Substitutions in a minibinder against a periplasmic heavy metal sensor

The target was a periplasmic heavy metal sensor from Acidobacteriota.

Target sequence: MSPTSRRGWLAVMLLLAMTVSARAQSFGFPWWRDAQFQKDLSLTNDQSARIDTVFQATISLLRQKRQELDQQEAELSRLIAANADEATVVRQVDKVEGVRASLNKHRTLMLLRMRQVLSPDQRVKLNKLYEERQKDQKDKATDKKRPDNMQGSEE

Starting binder sequence: SDLQFMKMLLEMMYMDAEEALKAAKDDDDDDDDDGGDEIEFILEQLDFYADEKAHMERLQKALDSQ

Here is the predicted structure of the unmutated complex.
């Protein structure tokens, strides 16, 4: 159960890079590394690297904050089980919610910083590519809904 | 409009994470367990992105209601 998990994520990243670059309908993970998206957006190597730097820094921070959140939630649980006084429990709730708010803030900041790397024309193109991907995803979901149950009774 | 663009970026990353999760689960070529920590990391990203998406939708509703 324990050992090779760090090597596992390396293998997943390599596998994703290979499979995504070969697939016409697959998006690269993340989208700024996908060769087709880079071409369609005219994304420069500098822009892709800046977006990736924002992403990697944010993910590292989120992992640290997630560990802090888990610790603060565990402390809240201990205080409740120990019948700590209300003021103590309320202060711990504030700490938990503060960490949760910090997580949401940094995710939003990541999105803002990524948007700021793109030119206005690139933002328009990316929105079009998103709409195409979203439509394609909805078409696949509709196919899964099994039209053979086609309204069994039609008034 | 700028809030909608940031929501779009979040949704694209969410879709990227879902595709990566499918690829990791459907891939049986690595018996070295590449699944445990990577899958858990991807699920964590999906959970956090879903919370932020809900927050942006509440903000959008408040702006539209005023």
């Amino acid at each position: 159960m324990s050992p090779t998990s760090r090597r596992g994520w390396l293998a997943v990243m390599l596998l994703l890079a290979m499979t995504v670059s070969a697939r016409a309908q697959s998006f690269g993970f993340p989208w700024w590394r996908d060769a087709q998206f880079q071409k369609d957006l005219s994304l420069t190597n500098d822009q892709s690297a800046r977006i990736d730097t924002v992403f990697q820094a944010t993910i590292s921070l989120l992992r640290q904050k997630r560990q802090e959140l888990d610790q603060q939630e565990a402390e809240l649980s201990r205080l409740i089980a120990a019948n700590a006084d209300e003021a103590t429990v309320v202060r711990q709730v504030d700490k938990v919610e503060g960490v949760r708010a910090s997580l949401n803030k940094h995710r939003t900041l990541m999105l803002l910083r990524m948007r700021q790397v793109l030119s206005p024309d690139q933002r328009v193109k990316l929105n079009k590519l998103y709409e195409e991907r979203q439509k394609d995803q909805k078409d696949k979901a509709t196919d899964k809904k099994r039209p053979d149950n086609m309204q069994g009774s039609e008034e | 409009s700028d809030l909608q663009f940031m929501k779009m970026l979040l949704e694209m990353m969410y879709m990227d994470a879902e595709e990566a999760l499918k690829a990791a689960k459907d891939d049986d070529d690595d018996d070295d367990d590449d699944g445990g920590d990577e899958i858990e990391f991807i699920l964590e990203q999906l959970d956090f992105y879903a919370d932020e998406k809900a927050h942006m939708e509440r903000l959008q509703k408040a702006l539209d209601s005023q």

Every structure and binding effect described here was predicted by computation, not measured.

Candidate 1. The binder substitutions p.Phe48Met and p.Asp51Glu, both in helix 2, left predicted affinity about level with the reference, meaning the best design so far (here the start). The pose shifted, and Met48 kept the ring's contact with target Arg107 while trading Leu103 for Leu62. Glu51, like the aspartate, only grazed Arg107. Neither substitution was kept.

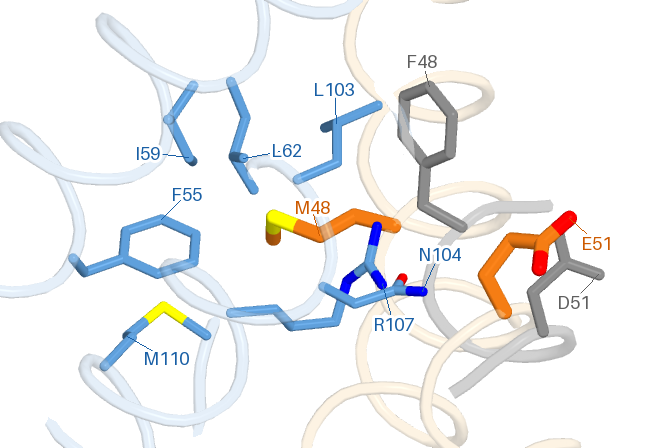
Close-up of p.Phe48Met and p.Asp51Glu with target Leu62, Leu103 and Arg107, showing old side chains in gray, new ones in orange and target residues in blue. Only one of the repeated predictions is pictured each time, with dashes for its possible hydrogen bonds; the discussion ignores those that don't recur across predictions.

Candidate 2. With p.Phe5Trp and p.Glu18Leu in helix 1, predicted affinity was essentially unchanged. Phe5 had rested against target Arg115, Leu118 and Arg123, whereas Trp5 found no lasting partner in the shifted pose. Binder Leu9 also lost Arg115, and position 18 stayed out of contact. The contacts did not explain why these losses cost so little. The reference stood.

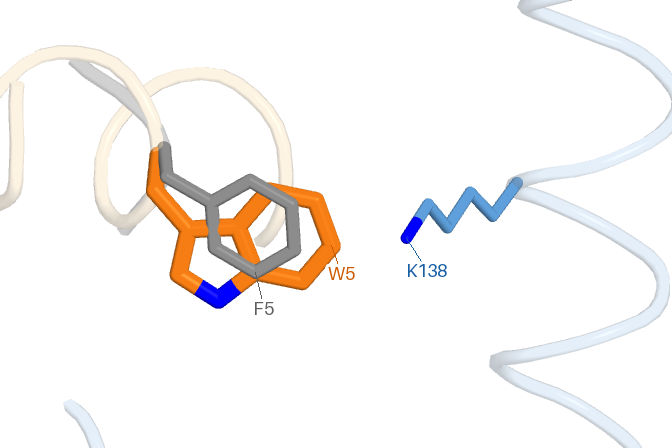
Close-up of p.Phe5Trp with target Lys138, the old binder laid onto the new pose.

Candidate 3. Combining p.Met12Phe and p.Tyr49Leu decreased predicted affinity. Met12, in helix 1, had sat among the hydrophobic side chains of target Trp31, Phe37, Leu126 and Tyr130, while Tyr49 in helix 2 had only brushed Arg107. The candidate could not be placed reliably on the target, so its contacts could not identify the cause. It was dropped.

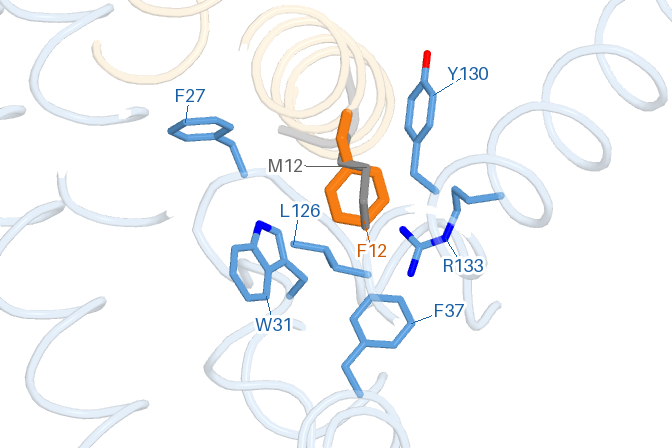
Close-up of p.Met12Phe with target Trp31, Phe37, Leu126 and Tyr130.

Candidate 4. After p.Phe41Tyr and p.Glu44Lys in helix 2, predicted affinity decreased. Phe41 had lain against target Ile59 and Arg63, and Glu44 had no steady partner. No dependable pose emerged. Either the added hydroxyl or a positive charge near the target's arginines might have been unfavorable, and both were discarded.

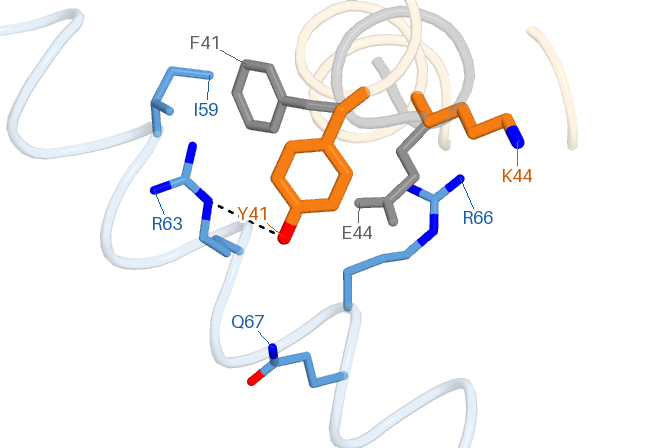
Close-up of p.Phe41Tyr and p.Glu44Lys with target Ile59, Arg63 and Arg66.

Candidate 5. The pair p.Met15Gln and p.Phe48Met lowered predicted affinity and was set aside. Met15, in helix 1, had leaned on target Arg133 and Gln137, with a backbone hydrogen bond to Arg133. The new arrangement was uncertain. Because Met48 had been tolerated in candidate 1, suspicion fell on the more polar Gln15, although the accompanying substitutions differed.

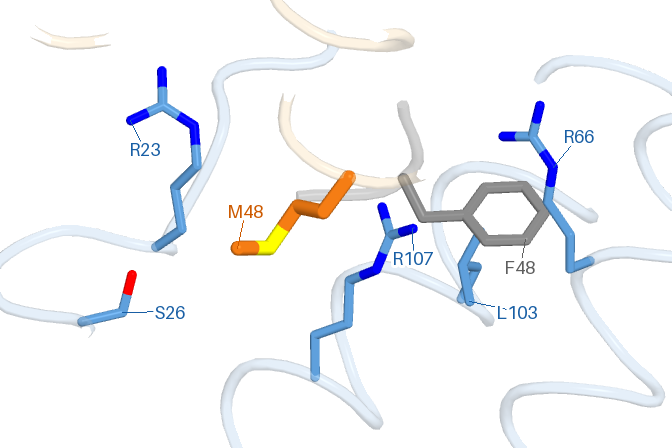
Close-up of p.Phe48Met with target Arg66, Leu103 and Arg107.

Candidate 6. Introducing p.Asp16Ile and p.Glu44Asp brought a decrease in predicted affinity. Asp16, in helix 1, had touched target Phe29 and Pro30, hydrogen-bonded to the Trp31 backbone and formed a salt bridge with Arg133. Isoleucine could supply neither polar interaction, making it a likelier cause than shortening the uninvolved Glu44. No trustworthy pose was available to check this, and the reference remained.

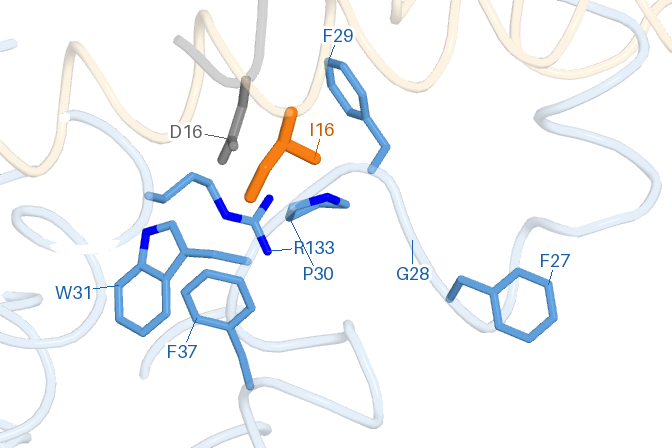
Close-up of p.Asp16Ile with target Phe29, Pro30, Trp31 and Arg133.

Candidate 7. For p.Phe41Tyr with p.Glu52Pro, predicted affinity fell below the reference. Glu52 had made only glancing contact with target Asn104, but proline lacks a backbone amide hydrogen and could have disrupted helix 2. Tyr41 had also appeared in candidate 4, so it remained another suspect. The pose was unresolved and the pair was dropped.

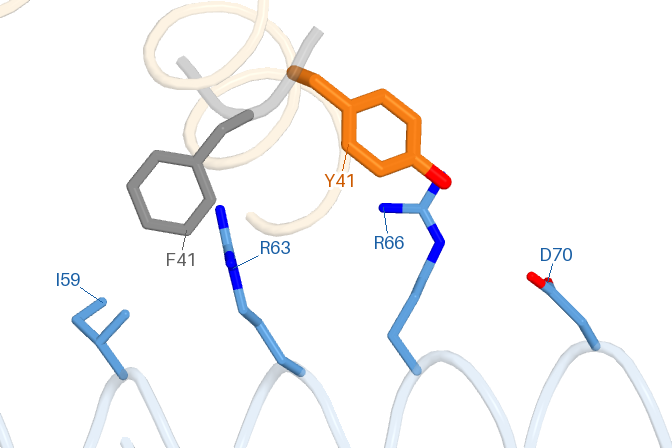
Close-up of p.Phe41Tyr with target Ile59 and Arg63, the variant laid onto the earlier design's pose.

Candidate 8. Substitutions p.Met15Ala and p.Glu38Val decreased predicted affinity and were not retained. No reliable complex was modelled. Alanine was probably too short to reproduce methionine's packing against target Arg133 and Gln137, and with candidate 5 this suggested a preference for a long nonpolar side chain. Glu38 in helix 2 had no steady contact, though its replacement could not be cleared.

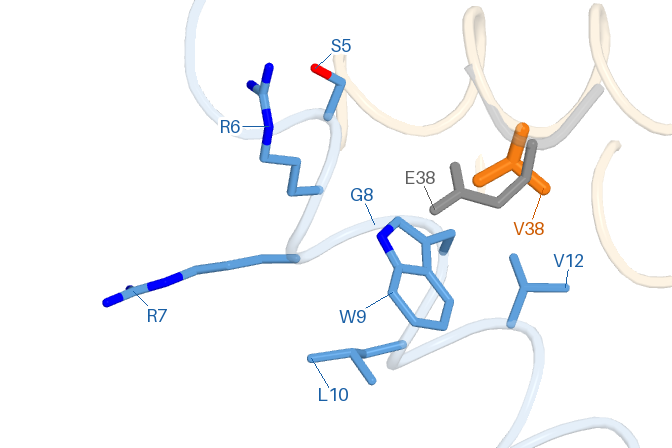
Close-up of p.Glu38Val with target Arg6, Arg7 and Trp9, the variant laid onto the earlier design's pose.

Candidate 9. When p.Leu10Phe and p.Ala20Phe were made in helix 1, predicted affinity declined. Leu10 had met target Leu111, and the small Ala20 had fitted against Phe29 in a target loop. Either new ring might have crowded a close fit, but the binder's position was too uncertain to tell. Neither was carried forward.

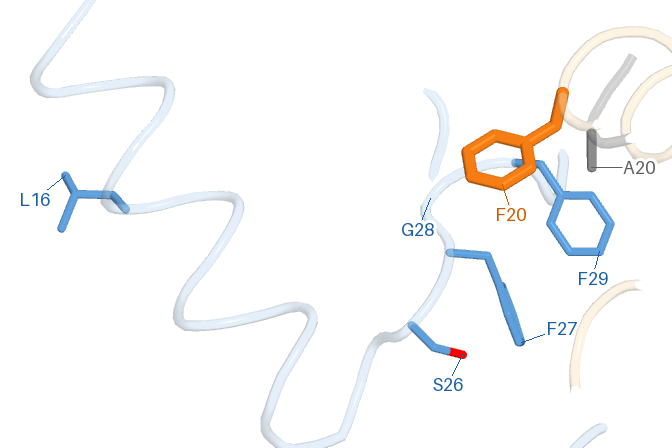
Close-up of p.Ala20Phe with target Phe27, Gly28 and Phe29.

Candidate 10. With p.Leu9Phe and p.Glu38Val, predicted affinity decreased, and the pair was discarded. Leu9, in helix 1, had nestled among target Trp31, Leu111 and Arg115, where a rigid ring may have been too bulky. No credible pose resulted, and Val38, shared with candidate 8, offered an alternative explanation.

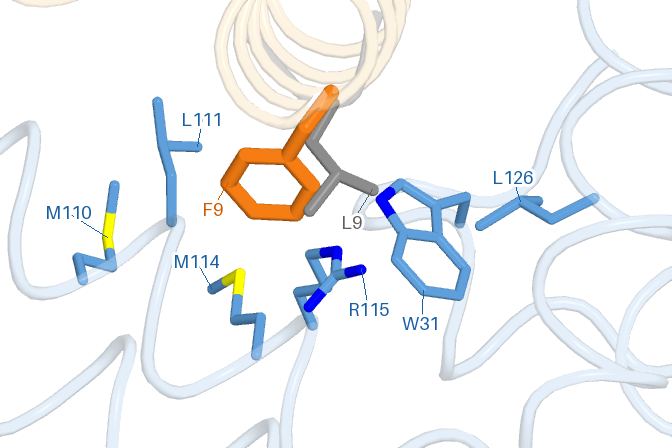
Close-up of p.Leu9Phe with target Trp31, Leu111 and Arg115, the variant laid onto the earlier design's pose.

Candidate 11. Together, p.Leu10Phe and p.Phe41Met caused a large decrease in predicted affinity. They altered contacts on both helices, with target Leu111 and with Ile59 and Arg63 respectively, and left no dependable pose. The recurrence of Phe10 from candidate 9 suggested a poor fit beside Leu111 without isolating it. The reference was retained.

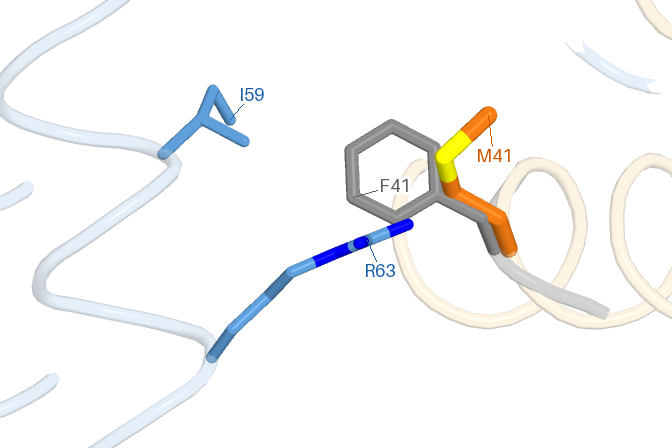
Close-up of p.Phe41Met with target Ile59 and Arg63, the variant laid onto the earlier design's pose.

Candidate 12. The helix 2 substitutions p.Asp34Glu and p.Gln45Leu made little difference to predicted affinity. In a shifted pose, Leu45 settled against target Ile59 and Leu62, which glutamine had only skimmed, while position 34 stayed out of contact. Leucine suited these nonpolar neighbors chemically, but the pair brought no clear benefit and was not kept.

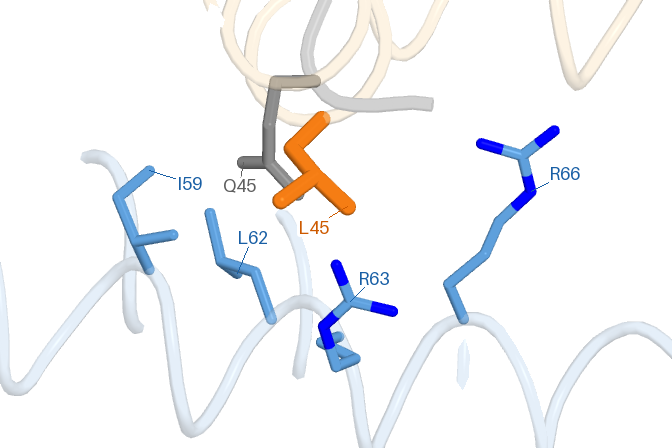
Close-up of p.Gln45Leu with target Ile59 and Leu62.

Candidate 13. Pairing p.Met12Phe with p.Asp37Lys increased predicted affinity. Phe12 retained target Trp31, Phe37, Leu126 and Tyr130 and also reached Arg133, plausibly filling this aromatic-rich pocket better. Lys37 in helix 2, like the aspartate, had no steady contact. As the pose shifted, binder Glu52 gained a salt bridge to Arg100, binder Leu9 traded Arg115 for Met114, and binder Phe5 lost Leu118. Given candidate 3, the effect of Phe12 seemed to depend on its accompanying substitution. This became the reference.

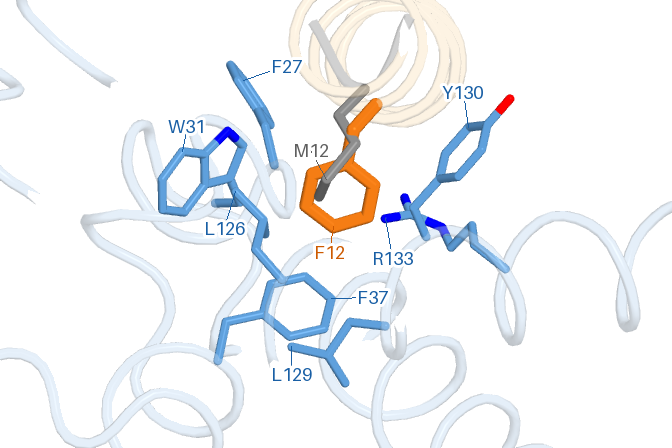
Close-up of p.Met12Phe with target Trp31, Phe37, Leu126, Tyr130 and Arg133.

Candidate 14. On adding p.Asp2Glu and p.Lys53Met, predicted affinity increased greatly. Glu2 in helix 1 still touched target Arg115 but lacked the aspartate's salt bridge, and position 53 in helix 2 had no steady contact before or after. These local contacts did not explain the gain, which may have come from the shifted pose. Binder Phe12 gained target Leu129 and binder Phe41 gained Phe29 and Phe55, although binder Leu9, Met13 and Glu38 lost Met114, Phe55 and Arg63 respectively. Both substitutions entered the reference.

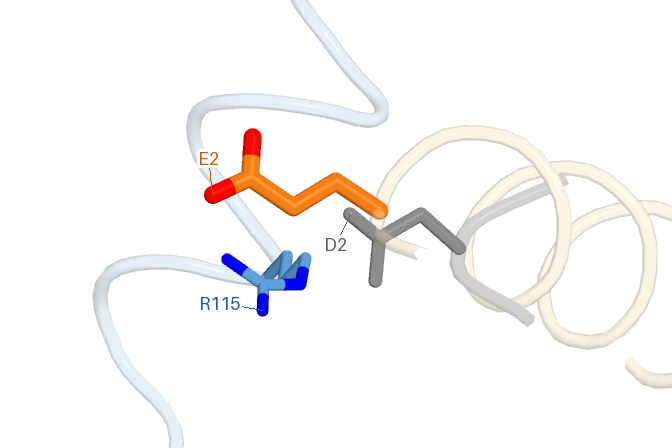
Close-up of p.Asp2Glu with target Arg115.

Candidate 15. With p.Asp30Val and p.Phe41Leu, predicted affinity decreased sharply. Phe41 had been lying against the rings of target Phe29 and Phe55, while Asp30, in a binder loop, had no steady partner. Lost aromatic packing or an altered loop might have been responsible, but no reliable pose was available to distinguish them. The pair was dropped.

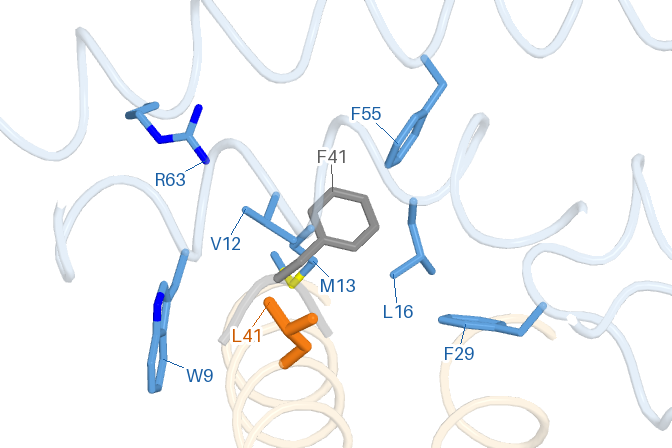
Close-up of p.Phe41Leu with target Phe29, Phe55 and Arg63.

Candidate 16. Making p.Gln45Leu and p.Asp51Glu together raised predicted affinity. Leu45 took over glutamine's contacts with target Phe29, Phe55 and Ile59, a nonpolar patch likely to favor leucine. Asp51 had formed a salt bridge with Arg66 and a backbone hydrogen bond with Arg107, whereas the longer Glu51 formed salt bridges with both. Binder Phe41 and Ile42 lost Phe29, and binder Asp47 lost Arg66. Each substitution had appeared in a neutral pair earlier, so the gain may have needed their combination or the newer pose. Both joined the reference.

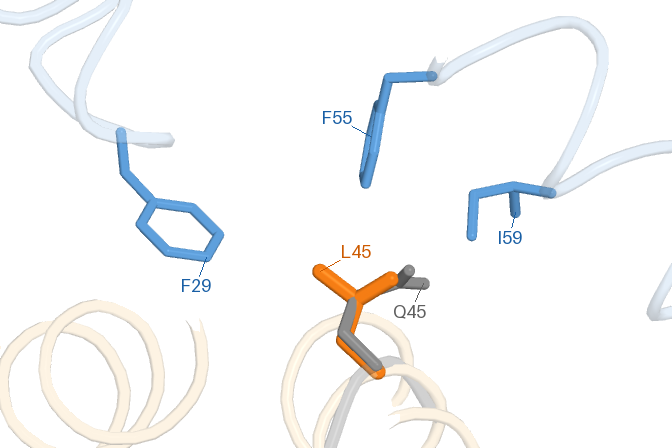
Close-up of p.Gln45Leu with target Phe29, Phe55 and Ile59.

Candidate 17. Substitutions p.Phe12Val and p.Phe48Tyr produced a steep decrease in predicted affinity. Valine probably underfilled the pocket of target Trp31, Phe37, Leu126, Leu129 and Tyr130. Tyrosine added a hydroxyl where Phe48 had met Ile59, Leu62 and Arg63. The pose was uncertain, so either could have contributed, and neither was kept.

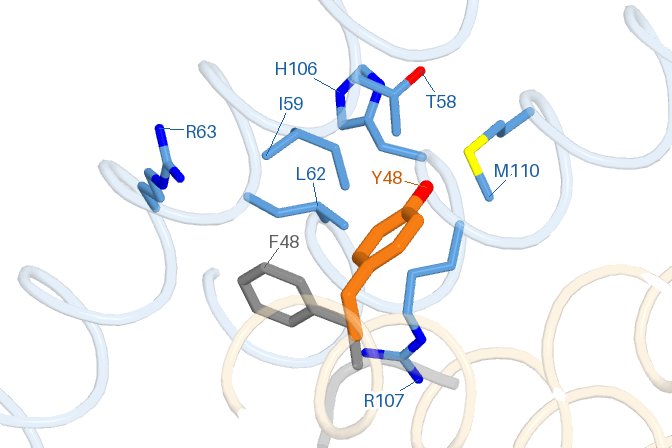
Close-up of p.Phe48Tyr with target Ile59, Leu62 and Arg63, the variant laid onto the earlier design's pose.

Candidate 18. After p.Phe41Gly and p.Phe48Ile, predicted affinity held roughly steady. Gly41 gave up the contacts with target Phe55 and Arg63, while Ile48 kept Leu62 and exchanged Ile59 and Arg63 for Arg107. A ring at position 41 thus appeared dispensable in this setting, so lost packing alone was a weak explanation for the earlier decreases involving that position. The reference stayed.

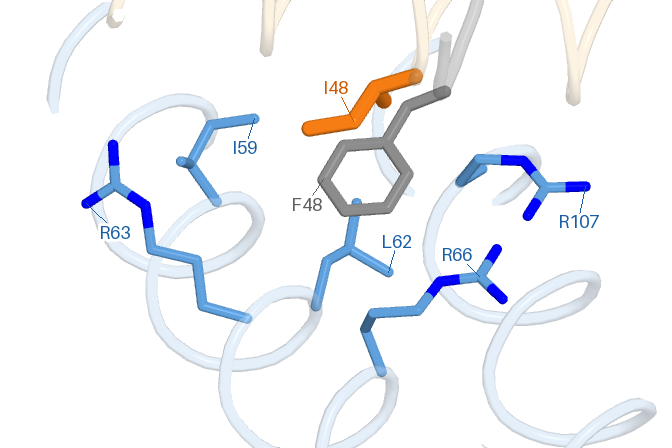
Close-up of p.Phe48Ile with target Ile59, Leu62, Arg63 and Arg107.

Candidate 19. The pair p.Met8Arg and p.His55Leu markedly decreased predicted affinity. Met8 in helix 1 had lain against target Leu126, Asn127 and Tyr130, but Arg8 kept only Asn127, adding a hydrogen bond. His55 in helix 2 had touched Asn104 and hydrogen-bonded to Thr108, and Leu55 did neither. Binder Phe48 also lost Ile59. These losses apparently outweighed gains elsewhere, by binder Glu2 and Met6 with Arg115 and binder Phe41 with Ile59. The pair was discarded.

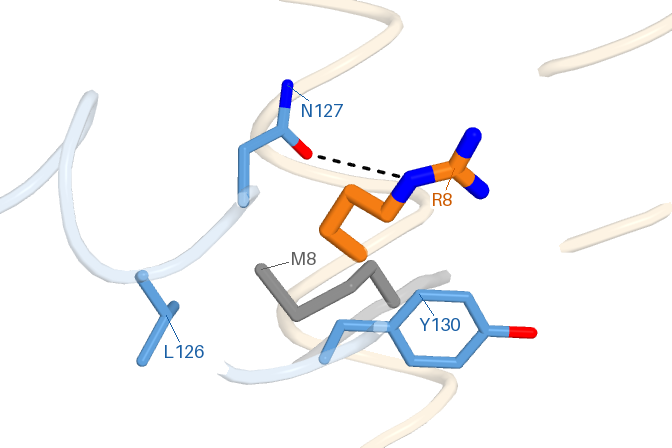
Close-up of p.Met8Arg with target Leu126, Asn127 and Tyr130.

Candidate 16 was the best design overall, with a confidently modelled interface and far higher predicted affinity than the start. It carried p.Asp2Glu, p.Met12Phe, p.Asp37Lys, p.Gln45Leu, p.Asp51Glu and p.Lys53Met.

Final binder sequence: SELQFMKMLLEFMYMDAEEALKAAKDDDDDDDDDGGKEIEFILELLDFYAEEMAHMERLQKALDSQ

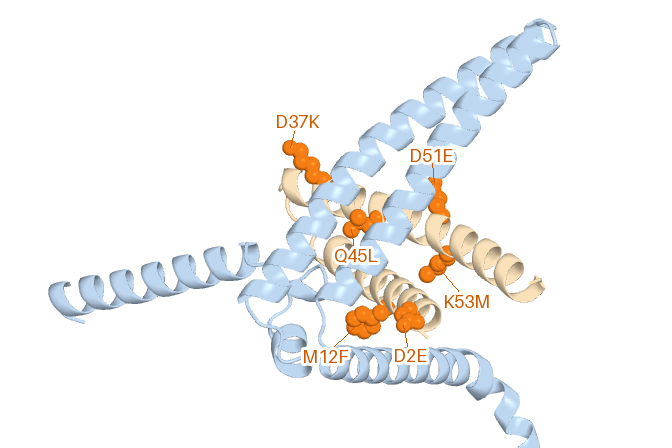
The whole final complex, with the target in pale blue, the binder in pale orange and side chains that differ from the start as orange spheres.

On binder helix 1, the predictions favored a large hydrophobic residue, Phe12, in the pocket around target Trp31, Phe37, Leu126 and Tyr130. Around it they favored flexible nonpolar side chains: Met8 against target Leu126 and Tyr130, Leu9 and Leu10 against Leu111, and Met15 along Arg133. Binder Asp16 supplied a hydrogen bond to the target Trp31 backbone, and a small Ala20 fitted beside Phe29.

On helix 2, they favored Leu45 and a nonpolar residue at position 48 against the target patch spanning Phe55, Ile59 and Leu62. Acidic side chains suited the neighboring target arginines, with binder Glu44 pairing with Arg63, Glu51 with Arg66 and Arg107, and Glu52 with Arg107. Binder His55 provided a hydrogen bond to target Thr108.

The predictions disfavored candidates with rings at binder positions 9, 10 or 20, valine at 12, arginine at 8, glutamine or alanine at 15, nonpolar replacements at 16 or 55, or proline in helix 2. Position 41 gave no simple rule. Because substitutions always came in pairs, each of these preferences remained an inference.